The target is a tetratricopeptide repeat protein from Thiohalophilus sp.

Target sequence: MDADLLSRLVLYSNDSELVESIRKVAETGDIDAQYALGLIYAEGRGIEPDLVAAYRWLSRALEAGDKDAGDLRHIVLQQMNPLQIAEAEREQSGVCWQ

Starting antibody Fv, numbered sequentially along each chain: VH: EVQLVESGGGLVQPGGSLRLSCAASGFNLIFKVIHWVRQAPGKGLEWVASISQYSGSTSYADSVKGRFTISADTSKNTAYLQMNSLRAEDTAVYYCARAFYPLNLFGGIYYAGYFRYWGQGTLVTVSS VL: DIQMTQSPSSLSASVGDRVTITCRASQSIYNHLAWYQQKPGKAPKLLIYSASTLKSGVPSRFSGSRSGTDFTLTISSLQPEDFATYYCQQYYSGNLTFGQGTKVEIK

Predicted structure:
Amino acid sequence: MDADLLSRLVLYSNDSELVESIRKVAETGDIDAQYALGLIYAEGRGIEPDLVAAYRWLSRALEAGDKDAGDLRHIVLQQMNPLQIAEAEREQSGVCWQ
Amino acid sequence: EVQLVESGGGLVQPGGSLRLSCAASGFNLIFKVIHWVRQAPGKGLEWVASISQYSGSTSYADSVKGRFTISADTSKNTAYLQMNSLRAEDTAVYYCARAFYPLNLFGGIYYAGYFRYWGQGTLVTVSS
Amino acid sequence: DIQMTQSPSSLSASVGDRVTITCRASQSIYNHLAWYQQKPGKAPKLLIYSASTLKSGVPSRFSGSRSGTDFTLTISSLQPEDFATYYCQQYYSGNLTFGQGTKVEIK
């Protein structure tokens, strides 16, 4: 991921256009961007918090090799209700594999 | 692969200064927490300091507050420990270690602070 | 600061023995406890986090448990590669602390 984009995330943490830029990078398979989206969605940084989206992006980062994403995903999971868990597992199954 | 490589250790006189580096590769340090942990010869592990670029926060053990400063340069993917006013008891192998960012989802309860990845260490000897 | 009292400081054991190492926290830390293994001249290696969760790739003979503020690392059948020093570490507070370590030596 572009270091300048990441530095802007730190400096301008509530910028929704920046979140969209990071999402586009994450969609290319960039592990750091996927992990960053997990953090952003879990905390609601620049967007409304969304634990389902956080779980989904952390799952992708984990599958791509970021072991810490698994630990973070576990924390997120403990705060999700059964409907959110079902939603996350359904979306992950439909999106995970290529 | 994830790697952390410490450098900058050496022999220094009491009252002197030294700067340690922790070069990170295989990940972007912005989204992780970098810690320094030290181990005096023949002794146990002691946490020293931590930095999160993502949250903009730093923290220090009481034994080093006011003498040590942790920082990072995102363009070099490298964290630093500036050690000033060094004392004989600062003699140790200094490790850098990586932890995931501790989410503050629920009233400031932190669920992170364990270290999956460690560097190999760099020796600092403070001796007259 | 949260003090971690680890015991014993050392023990001698034979291959195949069951080994138990304990840590006591000076206050409740819930399950925010990790265990590390360290061999001479090497950096520590994470074995267990969240008191009982085994890190991927760590042999199943290692296990962790919690009873209140008392935490236990168990090696069910000691192997030659398990002779090392073991540390517990709390991460409930931002001022992280380690136990003093337990050296496991060959008998």
């Amino acid at each position: 991921m572009d270091a300048d984009l990441l530095s802007r995330l730190v400096l301008y943490s509530n910028d929704s256009e920046l979140v969209e830029s990071i999402r586009k990078v994450a969609e290319t398979g960039d592990i750091d961007a996927q992990y960053a989206l997990g953090l952003i969605y879990a905390e609601g940084r620049g967007i409304e918090p969304d634990l389902v989206a956080a779980y989904r992006w952390l799952s992708r980062a984990l599958e791509a090799g970021d072991k810490d994403a698994g630990d973070l995903r576990h924390i997120v999971l403990q705060q999700m209700n059964p409907l959110q868990i079902a939603e996350a597992e359904r979306e992950q199954s439909g999106v995970c594999w290529q | 692969e994830v790697q952390l490589v410490e450098s900058g250790g050496g022999l220094v006189q009491p009252g002197g200064s030294l700067r340690l580096s922790c070069a990170a590769s295989g990940f972007n340090l912005i989204f992780k927490v970098i810690h320094w942990v030290r181990q005096a010869p023949g002794k146990g592990l002691e946490w020293v300091a931590s930095i999160s670029q993502y949250s903009g926060s730093t923290s220090y053990a009481d034994s080093v507050k006011g003498r040590f400063t942790i920082s990072a340069d995102t363009s070099k993917n490298t964290a630093y420990l500036q050690m000033n006013s060094l004392r004989a008891e600062d003699t140790a192998v200094y490790y850098c270690a990586r932890a995931f960012y501790p989410l503050n989802l629920f009233g400031g309860i932190y669920y992170a602070g364990y270290f999956r990845y460690w560097g190999q260490g760099t020796l600092v000897t403070v001796s007259s | 600061d949260i003090q971690m009292t680890q015991s014993p400081s050392s023990l001698s054991a034979s291959v195949g023995d069951r080994v138990t190492i304990t840590c006591r926290a000076s206050q409740s830390i819930y399950n925010h406890l990790a265990w590390y293994q360290q061999k001479p001249g090497k950096a520590p290696k994470l074995l267990i986090y969240s008191a009982s969760t085994l890190k991927s790739g760590v042999p199943s003979r290692f296990s962790g448990s919690r009873s209140g503020t008392d935490f236990t690392l168990t090696i069910s059948s000691l192997q030659p590669e398990d002779f090392a020093t073991y540390y517990c570490q709390q991460y409930y507070s931002g001022n992280l602390t380690f136990g003093q370590g337990t050296k496991v030596e060959i008998k």

All structures and binding effects here are model predictions, so experiments might show something different.

Q: Heavy-chain F100, in CDR-H3, rests against target D68, D71, L72 and I75. What does F100→P do?

A: The modelled interface improves greatly, and this design becomes the parent, the best so far and the base for further edits. Proline touches only target D68 and L72, while neighbouring heavy-chain Y101 gains a backbone hydrogen bond to target Y35. Since some packing is lost, the benefit probably comes from proline restraining the loop or relieving crowding.

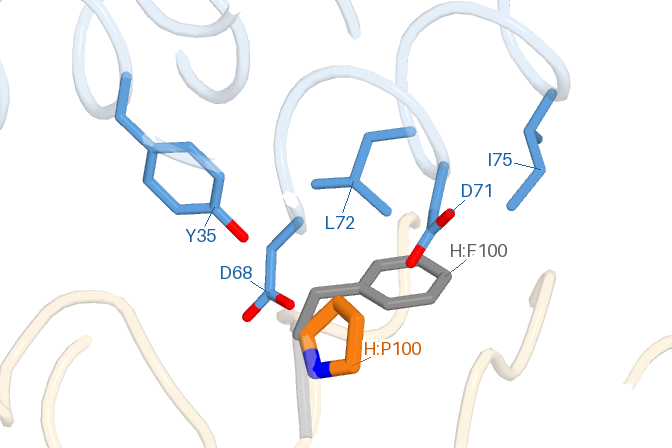
Heavy-chain F100→P beside target Y35, D68, D71, L72 and I75, with the old side chain gray, the new one orange and target residues blue. Only one of the repeated predictions is pictured each time, with dashes for its possible hydrogen bonds; the discussion ignores those that don't recur across predictions.

Q: Further along that loop, heavy-chain N104 makes a backbone hydrogen bond to target E43. How does N104→R fare?

A: The modelled interface is essentially unchanged, so the parent stays. Arginine keeps the backbone bond but forms no salt bridge with target E43, suggesting that the main chain does the work here.

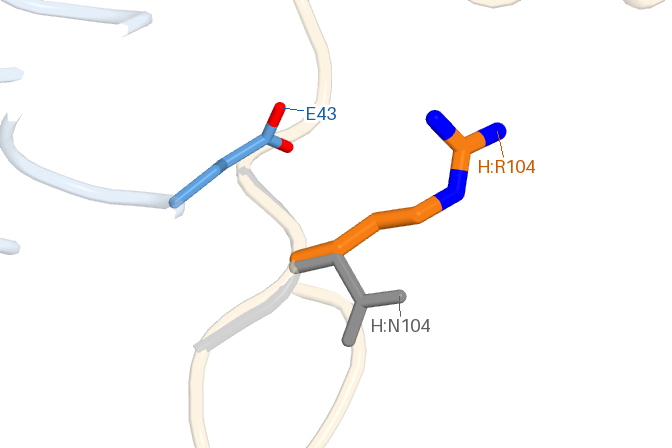
Heavy-chain N104→R next to target E43.

Q: What happens with heavy-chain L103→T, at a CDR-H3 leucine that sits against target L39 and L72?

A: The modelled interface deteriorates sharply, and the edit is dropped. Threonine only grazes target L39, E43 and L72. Heavy-chain P100 also loses target L72, and heavy-chain Y110 its hydrogen bond to target Q79. A shorter, more polar side chain seems unable to fill the space between the target's leucines.

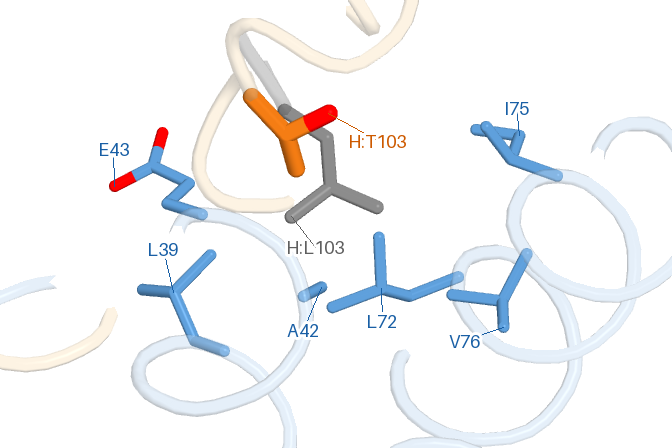
Heavy-chain L103→T among target L39, A42, E43, L72, I75 and V76.

Q: In CDR-H3, heavy-chain Y101 contacts target Y35, L39 and E43, heavy-chain L105 meets target A42 and Q79, and heavy-chain F106 brushes that same Q79. Heavy-chain R116 touches target K67 and forms salt bridges with D68 and D71. What comes of combining Y101→S, L105→Q, F106→R and R116→P?

A: This round brings a large deterioration in the modelled interface, and none of its edits is kept. The antibody shifts on the target, the serine just reaches target I75, and the other new residues find no stable partner. Removing hydrophobic packing and salt bridges together may leave the loop poorly anchored, though no single edit can be blamed.

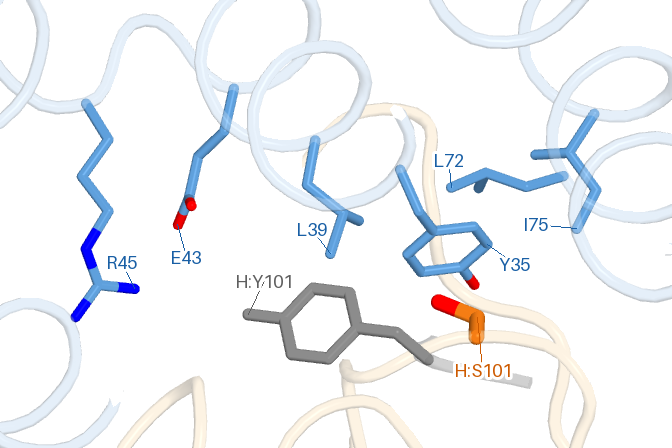
Heavy-chain Y101→S with target Y35, L39, E43, R45, L72 and I75.

Q: Heavy-chain N28, in CDR-H1, lies against target D32 and makes a backbone hydrogen bond to it. What is the effect of N28→H?

A: The modelled interface holds about level, and the parent is retained. Histidine touches target L6 and D32 and hydrogen-bonds to the backbone of target M1, but the bond to D32 is gone. The exchange appears roughly even.

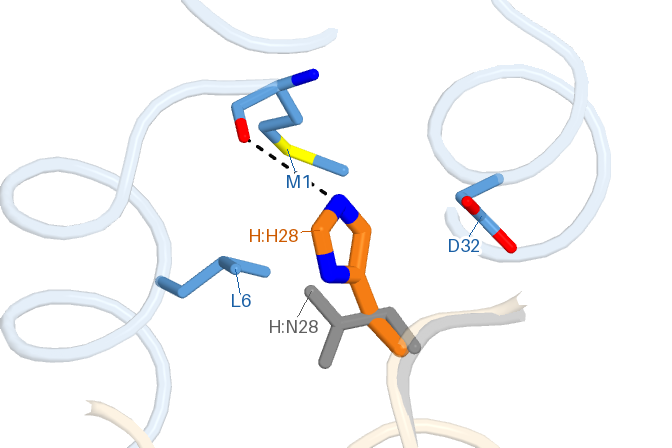
Heavy-chain N28→H near target M1, L6 and D32.

Q: In CDR-H2, heavy-chain Y54 leans on target L39 and R45, with a backbone hydrogen bond to the latter. What does removing its hydroxyl through Y54→F do?

A: It improves the modelled interface, and the edit joins the parent. Phenylalanine preserves those contacts and also reaches target L9. A purely nonpolar ring probably suits these leucines better than one carrying a hydroxyl, which needs water or a bonding partner.

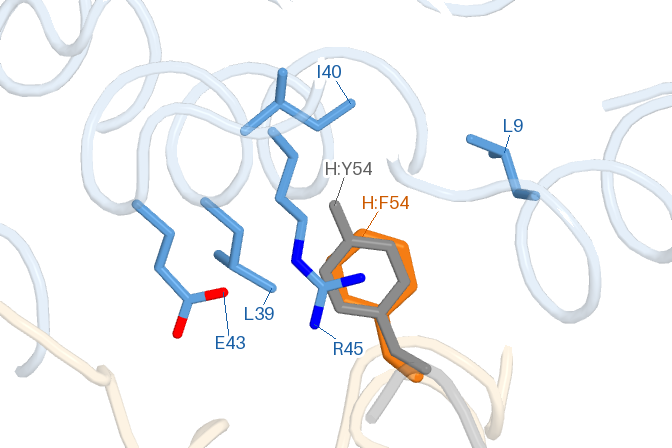
Heavy-chain Y54→F amid target L9, L39, I40, E43 and R45.

Q: In CDR-H1, heavy-chain N28 contacts target L6 and D32, heavy-chain I30 touches target L6 and V10, and heavy-chain K32 lies along target Y35 while pairing with D66 and D68. In CDR-H3, heavy-chain A112 skims target I75. How do N28→T, I30→Y, K32→R and A112→L fare together?

A: The modelled interface improves, and all four edits are carried forward. Arginine adds target D32 to the existing salt bridges, and leucine fits against target D71, L72 and I75. Threonine retains target L6 and the backbone bond to D32, while tyrosine touches target V10. Wider charge pairing and fuller packing are plausible causes, but this round cannot separate them.

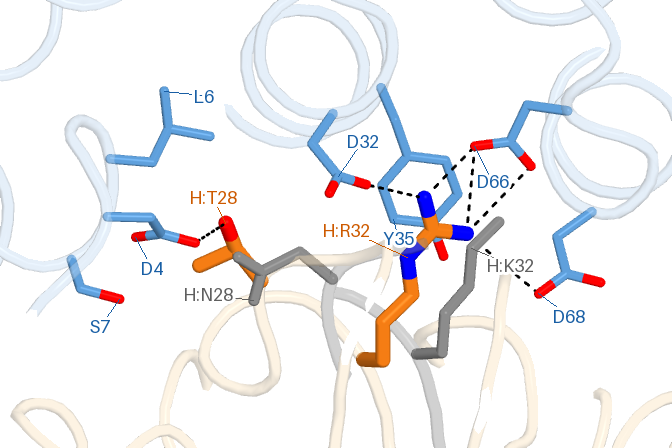
Heavy-chain K32→R and N28→T with target residues including L6, D32, Y35, D66 and D68.

Q: Heavy-chain R116 sits against target K67 and pairs with target D68 and D71. What follows when R116→E reverses its charge?

A: There is no appreciable change in the modelled interface, and the parent keeps arginine. Glutamate forms a salt bridge with target K67 instead. This patch offers both charges, which may let either side chain find a partner.

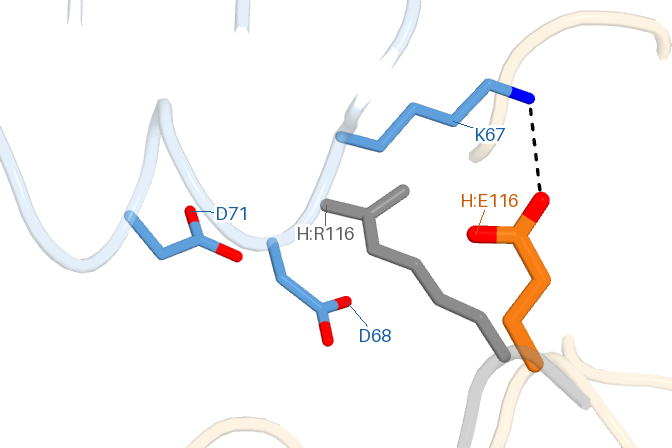
Heavy-chain R116→E beside target K67, D68 and D71.

Q: Heavy-chain F54 now packs against target L39, I40 and R45, keeping its backbone bond to R45. What about F54→E?

A: The modelled interface deteriorates severely, so phenylalanine stays. Glutamate makes a salt bridge with target R45 but gives up the ring's packing, and heavy-chain Y101 loses hold of target E43. The charge pair evidently cannot replace nonpolar contact, and the nearby target E43 may repel the new acid.

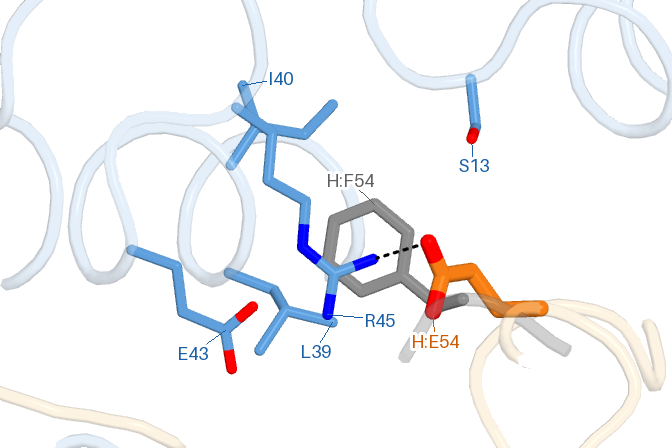
Heavy-chain F54→E with target S13, L39, I40, E43 and R45.

Q: Heavy-chain F31, in CDR-H1, nestles among target L6, V10, I22, Y35, A36 and L39. How does F31→I compare?

A: With isoleucine the modelled interface deteriorates, and the edit is set aside. The new side chain touches target D32, Y35 and A36 but no longer reaches L6, V10, I22 or L39. Being hydrophobic is apparently not enough, as this pocket seems to need the ring's reach.

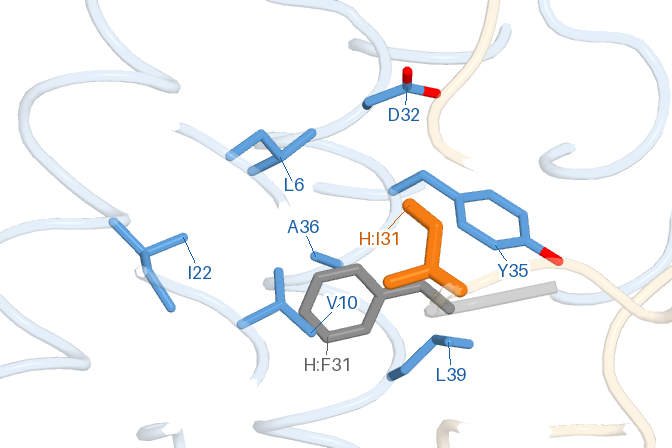
Heavy-chain F31→I among target L6, V10, I22, D32, Y35, A36 and L39.

Q: Heavy-chain F27 grazes target D32, and heavy-chain T28 contacts target L6 and D32. Heavy-chain L112 covers target D71, L72 and I75, while heavy-chain R116 engages target K67, D68 and D71. What do F27→K, T28→K, L112→Y and R116→D do in one round?

A: The modelled interface deteriorates greatly, and the parent stands. The antibody cannot be placed reliably on the target, so there are no trustworthy contacts to explain the result or single out an edit.

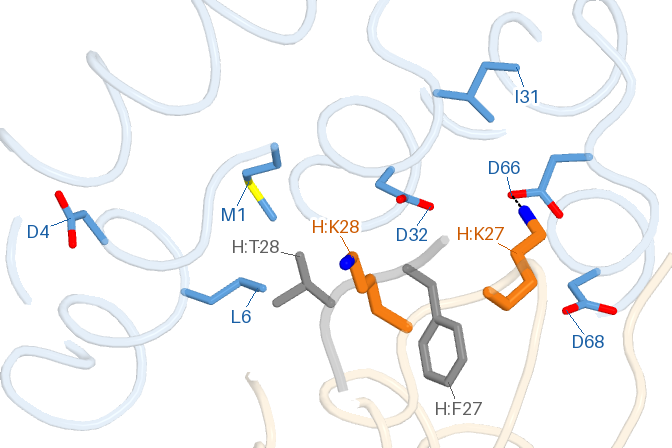
Heavy-chain T28→K and F27→K with target residues including L6, D32, D66 and D68.

Q: Heavy-chain Y101 lies against target L39 and E43, hydrogen-bonds to E43 and R45, and has a backbone bond to target Y35. Where does Y101→V lead?

A: It leaves the modelled interface much as it was, and the parent keeps tyrosine. Valine retains only the contact with target L39. The tyrosine's hydrogen bonds may be worth less than they appear, although the contacts do not fully explain this tolerance.

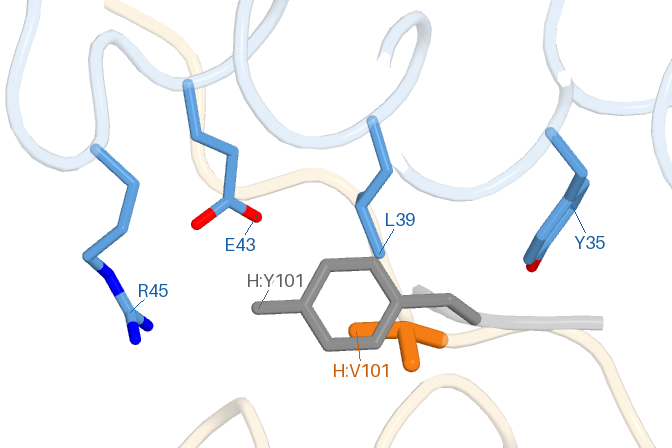
Heavy-chain Y101→V near target Y35, L39, E43 and R45.

Q: Heavy-chain Y30 touches target V10, heavy-chain F31 fills its hydrophobic pocket, and heavy-chain F54 meets target L39, I40 and R45. Light-chain S56, in CDR-L2, just brushes target K67. What results from heavy-chain Y30→I, F31→Y and F54→W with light-chain S56→E?

A: A steep deterioration of the modelled interface follows, and the set is discarded. Isoleucine touches target L6 and V10, and glutamate rests against target K67. Tyrosine gains target M1 but loses V10, I22 and L39, while tryptophan trades target L39 for L9 and V10. The enlarged rings may fit their sites poorly, but neither is tested alone.

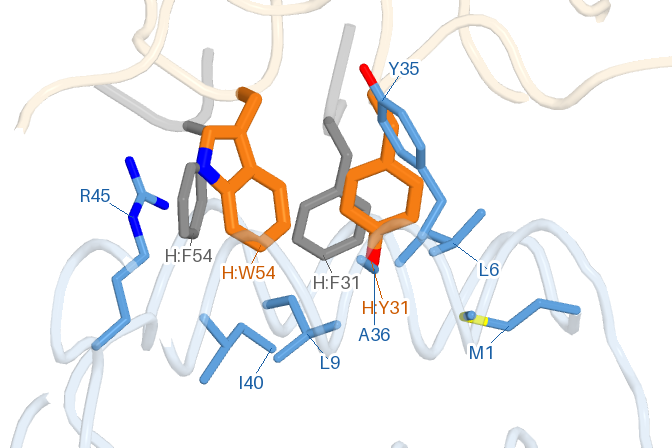
Heavy-chain F31→Y and F54→W with target M1, L6, L9, Y35, A36, I40 and R45.

Q: Heavy-chain F27, in CDR-H1, makes only glancing contact with target D32. What does F27→D bring?

A: The modelled interface deteriorates, leaving the parent in place. Aspartate sits against target D32 and close to D66, and heavy-chain F31 slips from target L6 and I22 toward M1 and L9. Repulsion between like charges probably disturbs the loop.

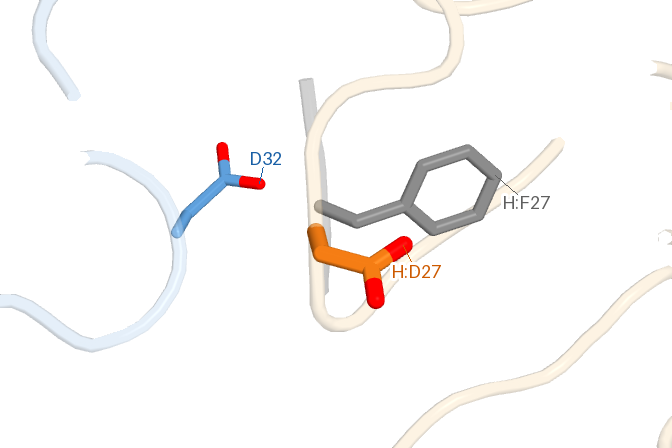
Heavy-chain F27→D next to target D32.

Q: Heavy-chain P100 rests on target D68 and L72. How does P100→H turn out?

A: Histidine makes the modelled interface deteriorate substantially, so proline remains. The new residue touches target D68 and hydrogen-bonds to D71 but leaves L72, and heavy-chain F31 and L103 both lose target L39. Like the original phenylalanine, histidine is bulkier than proline and lacks its backbone restraint, which may matter more than an added bond.

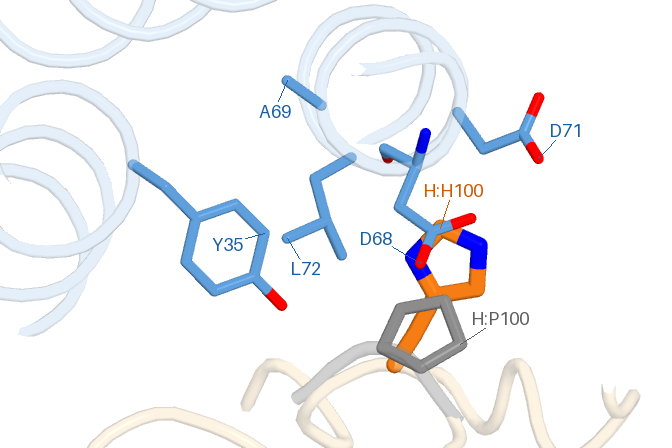
Heavy-chain P100→H beside target Y35, D68, A69, D71 and L72.

Q: Heavy-chain Y30 meets target V10, heavy-chain F31 occupies its pocket, and heavy-chain R32 pairs with target D32, D66 and D68. Heavy-chain Y101 contacts target Y35, L39, E43 and R45. What happens with Y30→L, F31→Y, R32→K and Y101→D together?

A: In this round the modelled interface deteriorates heavily, and nothing is carried forward. Leucine touches target L6 and V10, and aspartate bonds to target Y35 and touches L39. The new tyrosine contacts only target L6, D32 and Y35, while lysine keeps a salt bridge only to target D66. Poorer pocket filling and reduced charge pairing could both contribute, in unknown shares.

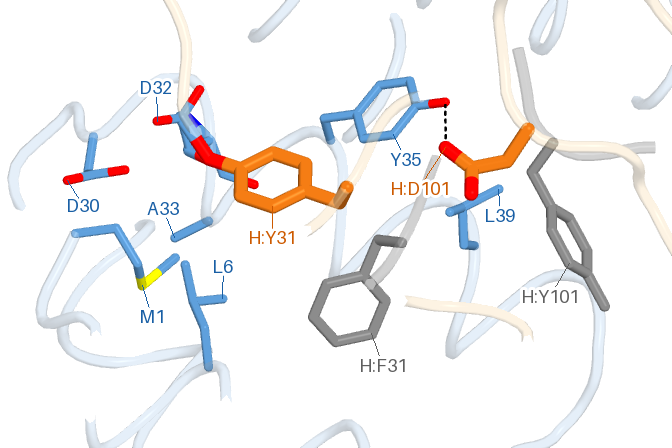
Heavy-chain F31→Y and Y101→D with target residues including L6, D32, Y35 and L39.

Q: Which design is best overall?

A: It is the parent carrying heavy-chain N28→T, I30→Y, K32→R, Y54→F, F100→P and A112→L, with the light chain unchanged. Its modelled interface improves greatly on the starting one and is predicted with confidence.

Final sequence: VH: EVQLVESGGGLVQPGGSLRLSCAASGFTLYFRVIHWVRQAPGKGLEWVASISQFSGSTSYADSVKGRFTISADTSKNTAYLQMNSLRAEDTAVYYCARAPYPLNLFGGIYYLGYFRYWGQGTLVTVSS VL: DIQMTQSPSSLSASVGDRVTITCRASQSIYNHLAWYQQKPGKAPKLLIYSASTLKSGVPSRFSGSRSGTDFTLTISSLQPEDFATYYCQQYYSGNLTFGQGTKVEIK

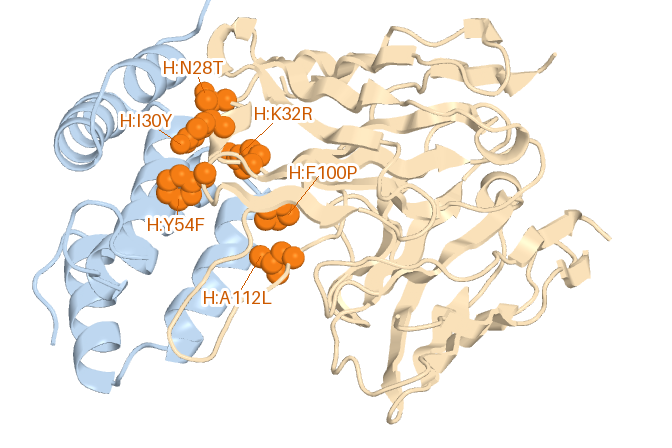
The whole final complex, with the target pale blue, the antibody pale orange and side chains that differ from the start as orange spheres.

Q: What does this target want from a binder?

A: The predictions favor well-fitted nonpolar side chains: heavy-chain F31 in the pocket around target I22, Y35 and A36, heavy-chain F54 against target L39 and I40, and heavy-chain L103 between target L39 and L72. At heavy-chain position 100, they strongly prefer proline to phenylalanine or histidine. Heavy-chain R32 facing target D32, D66 and D68, and heavy-chain L112 over target L72 and I75, also belong to the favored design, though their support comes from combined edits.

Heavy-chain positions 28, 101, 104 and 116 each tolerate the lone substitution tried there. The predictions argue against acids at heavy-chain positions 27 and 54, smaller side chains at heavy-chain 31 and 103, and giving up central hydrophobic packing for a new salt bridge or hydrogen bond.